Client: How does this minibinder sit on its target, the NGG1p interacting factor NIF3 from Kytococcus?

Target: MTTHQSSRIDTLVFTVPRDDADAVLAALFAAGAGRIGDYTECAFTVDGVGQFRPVGDADPTIGTVGEIERVEERRCEVPFTAAEKEAILAALVAAHPYEEPSFFVIANAA

Starting binder: MEKVRIKVPLLNGYGYVSIAKEDVSKIEKIIFVDNDEVLIKYRNEDGEKKVVLVKKGEEYVLR

Predicted starting complex, target first:
Amino acid sequence: MTTHQSSRIDTLVFTVPRDDADAVLAALFAAGAGRIGDYTECAFTVDGVGQFRPVGDADPTIGTVGEIERVEERRCEVPFTAAEKEAILAALVAAHPYEEPSFFVIANAA
Amino acid sequence: MEKVRIKVPLLNGYGYVSIAKEDVSKIEKIIFVDNDEVLIKYRNEDGEKKVVLVKKGEEYVLR
């Protein structure tokens, strides 16, 4: 039995360095995210500070192995039609400055 | 076409995806998404970076 979910709106949540946030959001909107009814480019964002400590054989874009780095980041929440999940995640990975972006998807249970 | 199973990380342990044997060497990174899905970053025959969302237990050819 196959359940059709093409009209469901889910939410992509990711973080990104603040200087890169607008470019990543633009790529997601171009891929079709951010559309709710007659509104486009919909997103919620909040500024914060992300942190990490690269260890072992890490090859960090920012920071030094063994030391905690703190980066001014933006948390972005972008609605998307669930059927478009592959295209939206592909756009995120392609546009994001990190090789492995920090993200998750909230599936709308309603 | 011959397929092989590759092990992928999932939240509750591991799963597998079935990839055409000749495509395994194209894979650059596997990114966890949720309990049933991963993203595969790969480079196609033209050298272009591609991303595909794959579900455990399904079969794929990377183009």

Consultant: Every structure and binding outcome here is computed, not measured. The binder lays three strands across a target helix and its surroundings. Binder I31, V33, L39, K41 and V51 cover a hydrophobic patch of target L89, A90, V93 and F103. Binder L53 rests against target K85 and E86, with a backbone hydrogen bond to E86. Binder D34 and E37 form salt bridges with target K85, while binder K29 lies against target E100.

Client: The first step is I31→W/F32→P/K56→V. In the binder, I31 touches target V93 and F103, F32 grazes F103, and K56 has no lasting contact. What happens?

Consultant: Predicted affinity rises, and the changes are kept. W31 lies against target E100, P101 and F103 and hydrogen-bonds to the P101 backbone. Binder K41 trades target V93 for a salt bridge with E99. Tryptophan's broad ring and donor NH plausibly help, though its effect isn't isolated.

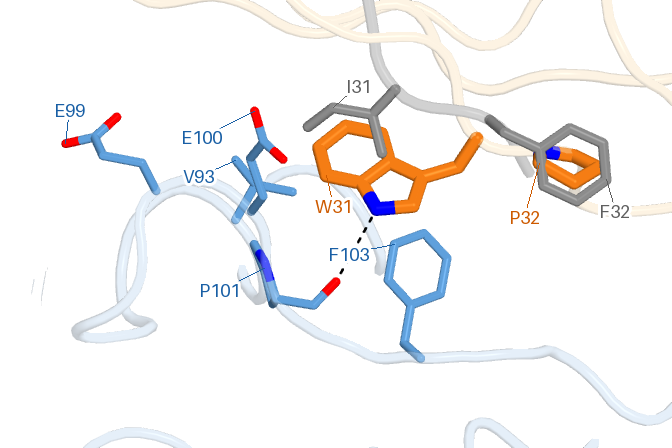
I31→W/F32→P, with old side chains gray, new ones orange, and target V93, E99, E100, P101 and F103 blue. In every panel, a dashed line is a polar contact in that particular model; the description keeps to bonds found in a majority of the models.

Client: What about V33→I/K41→Y/L53→F? V33 touches target L89 and V105, K41 pairs with target E99, and L53 meets target K85 and E86.

Consultant: It badly underperforms the best design so far in silico. No reliable binding arrangement emerges, so there are no new contacts to read. Crowding or the lost charge could be responsible.

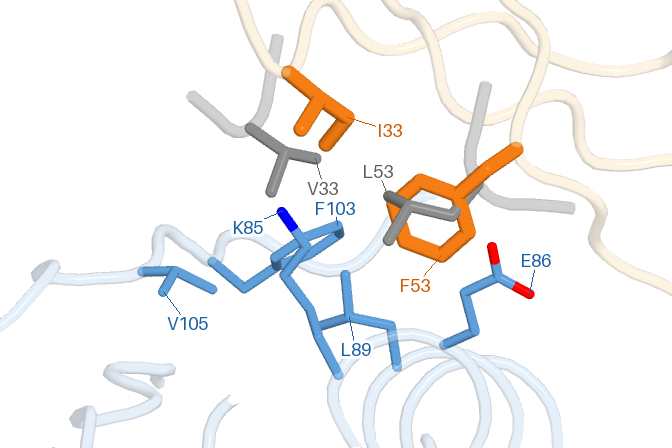
L53→F/V33→I with target K85, E86, L89, F103 and V105.

Client: And L39→I/K49→A/L53→A? L39 contacts target L89 and F103, K49 brushes target V93, A94 and E99, and L53 sits on the target helix.

Consultant: Predicted affinity falls sharply, leaving the binder's placement uncertain. Alanine may be too short to replace leucine against the helix.

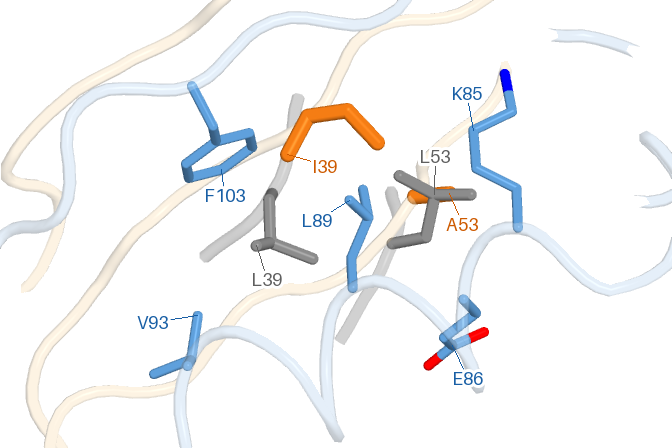
L39→I/L53→A with target K85, E86, L89, V93 and F103.

Client: How does N35→D/K41→Q do? Loop residue N35 has no stable partner, while K41 bonds to both the side chain and backbone of target E99.

Consultant: Predicted affinity falls. D35 stays free, Q41 only grazes target V93, and binder W31 loses target E100 and P101. Removing a positive charge beside this acidic loop is the likely cost.

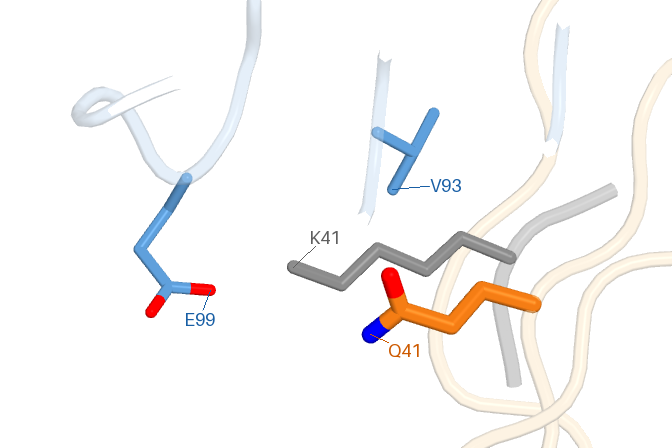
K41→Q with target V93 and E99.

Client: Take K3→F/D34→N/N44→D. Only D34 engages the target, through its salt bridge with K85.

Consultant: This outperforms in silico and becomes the best design so far. N34 only skims target K85, and F3 and D44 make no lasting contact. Binder K29 shifts its packing from target E100 to E99, and W31 moves its hydrogen bond to the E99 backbone. The contacts don't clearly explain the gain.

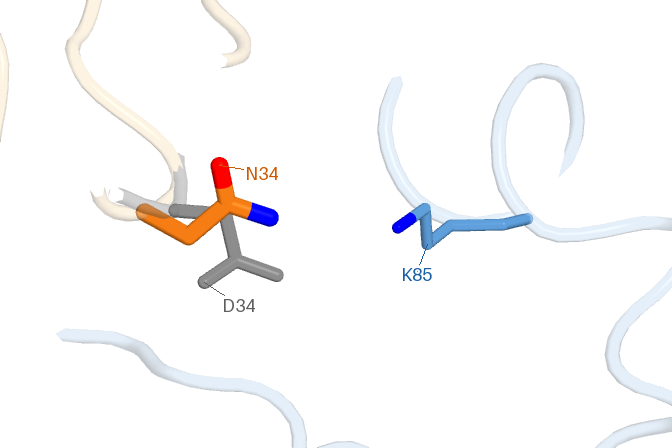
D34→N with target K85, the old binder overlaid on the new pose.

Client: What of G15→V/K29→R/E37→Y? G15 is off the interface, K29 touches target E99 and pairs with E100, and E37 pairs with target K85.

Consultant: Predicted affinity falls steeply, with no dependable pose. Tyrosine cannot keep the salt bridge to K85, which may matter more with binder D34 gone.

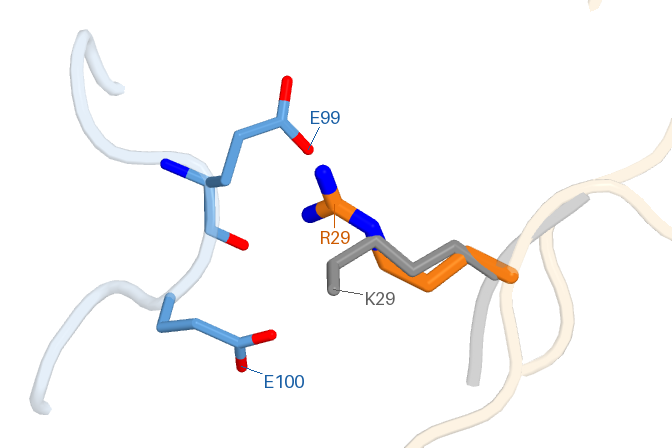
K29→R with target E99 and E100, the variant overlaid on the earlier pose.

Client: And E37→D/V51→A/L53→V? E37 pairs with target K85, V51 covers target A90 and V93, and L53 meets target K85 and E86.

Consultant: In silico it underperforms by a wide margin, and the docking is unresolved. All three side chains shorten, so they may no longer reach the helix.

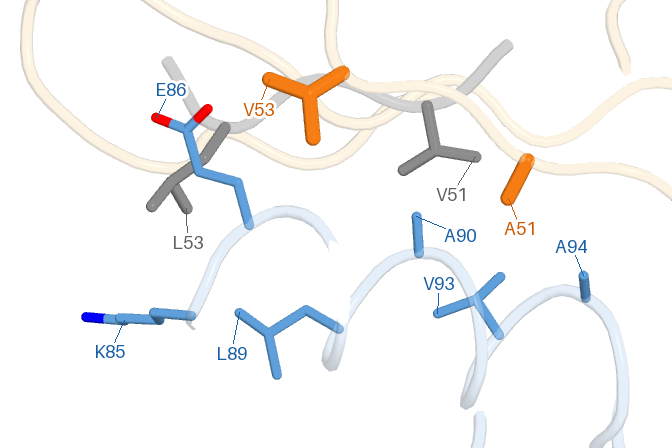
V51→A/L53→V with target K85, E86, L89, A90, V93 and A94.

Client: Consider K29→R/W31→A/L39→Y. K29 meets the target's acidic loop, W31 touches target V93 and bonds to the E99 backbone, and L39 contacts target L89.

Consultant: There is a large fall in predicted affinity, and no trustworthy complex. Alanine removes the ring and its hydrogen bond, while tyrosine may crowd the hydrophobic patch.

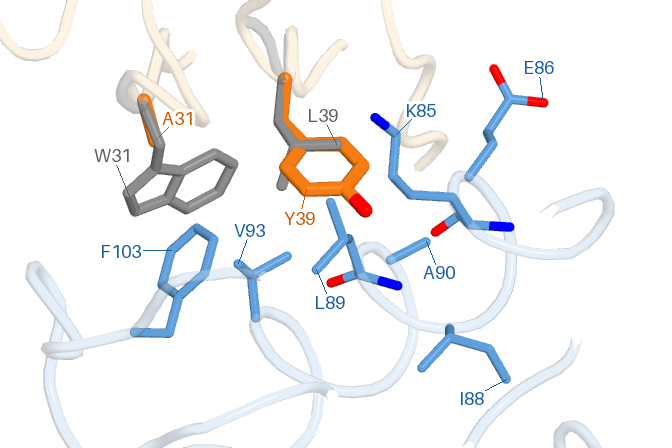
L39→Y/W31→A with target K85, E86, I88, L89, A90, V93 and F103, the variant overlaid on the earlier pose.

Client: How about K29→G/W31→F/L53→M? The first two hold the target's acidic loop, and L53 its helix.

Consultant: It strongly underperforms in silico and finds no clear position. Glycine has no charge and phenylalanine no side-chain donor, so the hold on the loop probably suffers.

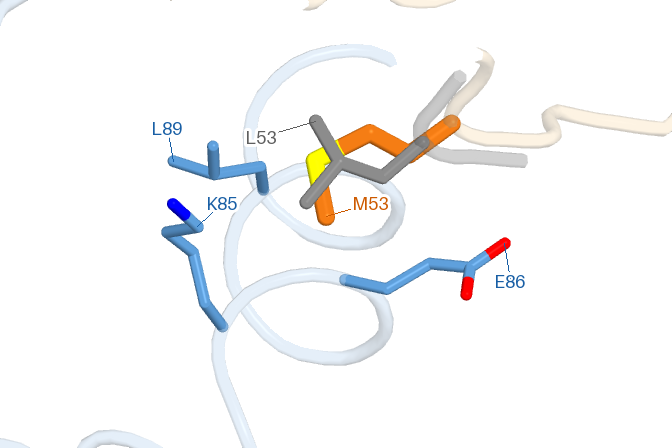
L53→M with target K85, E86 and L89.

Client: What does L11→K/E28→L do? L11 is in a binder loop, E28 is on the third strand, and neither steadily touches the target.

Consultant: Predicted affinity rises, and both changes carry forward. K11 hydrogen-bonds to the backbone of target F103, while L28 stays off the interface. Lysine's long reach and terminal amine may add an anchor, though the two changes aren't separated.

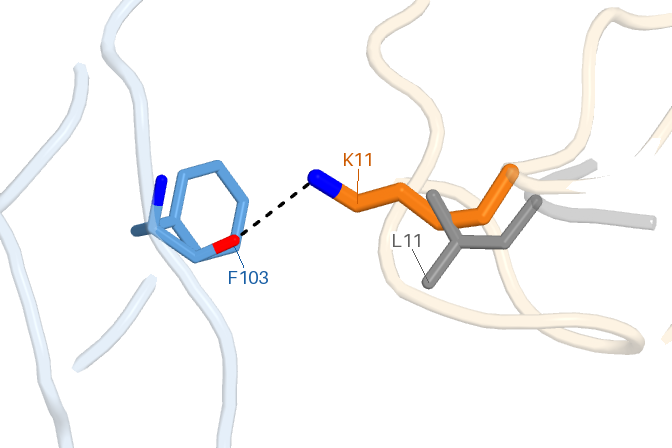
L11→K with target F103.

Client: And W31→M/L53→N? W31 engages target V93 and E99, and L53 target K85 and E86.

Consultant: Predicted affinity falls far below the best design so far, without a settled pose. Methionine cannot donate tryptophan's hydrogen bond, and polar asparagine probably packs less well than leucine.

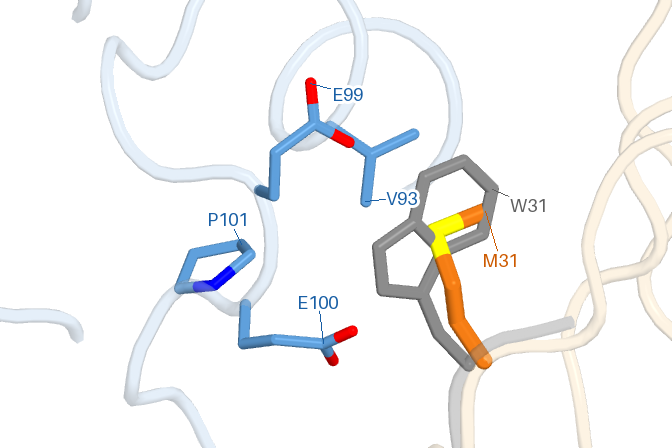
W31→M with target V93, E99, E100 and P101, the variant overlaid on the earlier pose.

Client: Take K29→G/L39→F/V51→I. K29 now pairs with target E99 and E100, L39 touches target L89 and V93, and V51 target A90 and V93.

Consultant: The variant underperforms heavily in silico and can't be placed reliably. Glycine forfeits the salt bridges, and the larger hydrophobic residues may overfill the space against the helix.

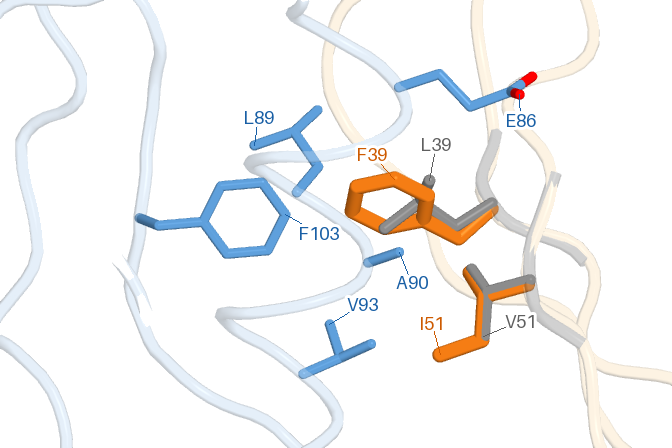
L39→F/V51→I with target E86, L89, A90, V93 and F103, the variant overlaid on the earlier pose.

Client: What about L39→I/L53→S? Both leucines lie against the target helix.

Consultant: Predicted affinity falls a long way, and the binding mode is unclear. Isoleucine branches closer to the backbone and serine is small and polar, so either could spoil the fit.

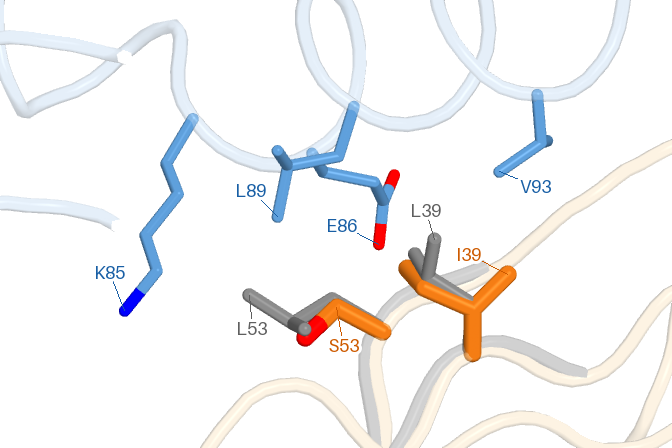
L39→I/L53→S with target K85, E86, L89 and V93, the variant overlaid on the earlier pose.

Client: How does P32→K/E37→Y/L39→V fare? P32 grazes target F103, E37 pairs with target K85, and L39 covers target L89 and V93.

Consultant: This step greatly underperforms in silico, with no convincing arrangement. Losing a salt bridge while shrinking a central hydrophobic residue is a plausible cause.

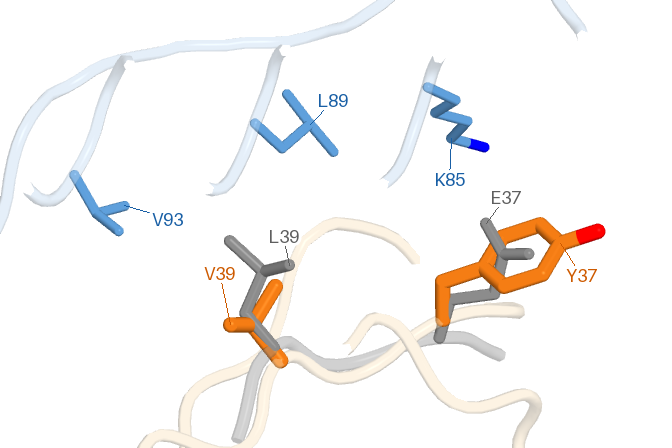
L39→V/E37→Y with target K85, L89 and V93, the variant overlaid on the earlier pose.

Client: And K11→E/W31→M/E37→M? K11 and W31 bond to the target backbone at F103 and E99, and E37 pairs with target K85.

Consultant: Predicted affinity falls markedly, and no firm pose appears. Each change probably removes a polar link, and their shares can't be told apart.

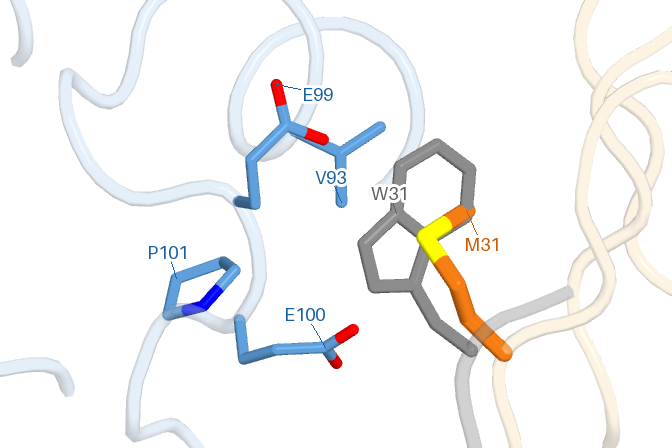
W31→M with target V93, E99, E100 and P101, the variant overlaid on the earlier pose.

Client: What of V52→A/L53→F? Both touch target E86, and L53 also meets target K85.

Consultant: It underperforms severely in silico, its placement in doubt. Alanine may give up packing, while a rigid ring may fit poorly where leucine sat.

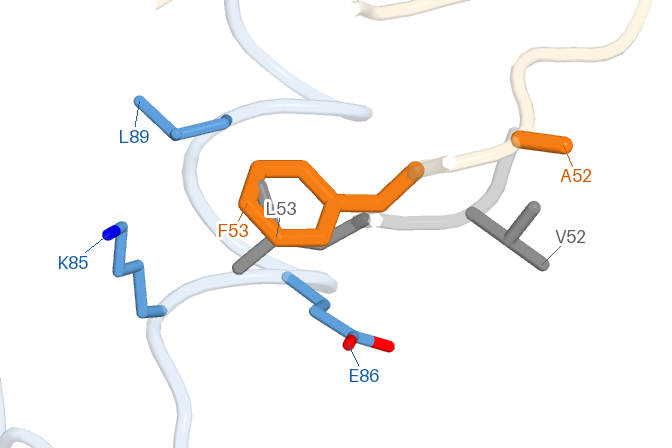
L53→F/V52→A with target K85, E86 and L89.

Client: Which design is best overall?

Consultant: The one carrying K3→F/L11→K/E28→L/I31→W/F32→P/D34→N/N44→D/K56→V. It far outperforms the start in silico, and its interface is predicted with confidence.

Its sequence: MEFVRIKVPLKNGYGYVSIAKEDVSKILKIWPVNNDEVLIKYRDEDGEKKVVLVKVGEEYVLR

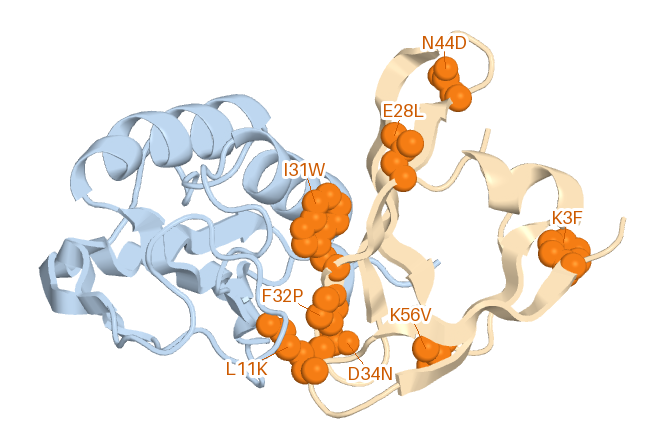
The final complex, with the target pale blue, the binder pale orange, and side chains that differ from the start as orange spheres.

Client: So what does this target want from a binder?

Consultant: The predictions favor aliphatic side chains fitted closely to the target helix: binder L39 on L89 and V93, binder V51 on A90 and V93, and binder V52 and L53 around E86. Binder V33 spans target L89 and F103.

Around that core, they favor tryptophan at binder position 31, covering target V93 and bonding to the E99 backbone. They also favor lysine at 29 for target E99 and E100, glutamate at 37 for target K85, and lysine at 11 for the target's F103 backbone. Binder K41 seems worth keeping, although it isn't among the final contacts.

The predictions argue against removing those polar links or reshaping the core. Every variant that replaces binder L39, V51 or L53 has far lower predicted affinity, even with a similar side chain. Those changes always come with others, so the case against any single one remains an inference.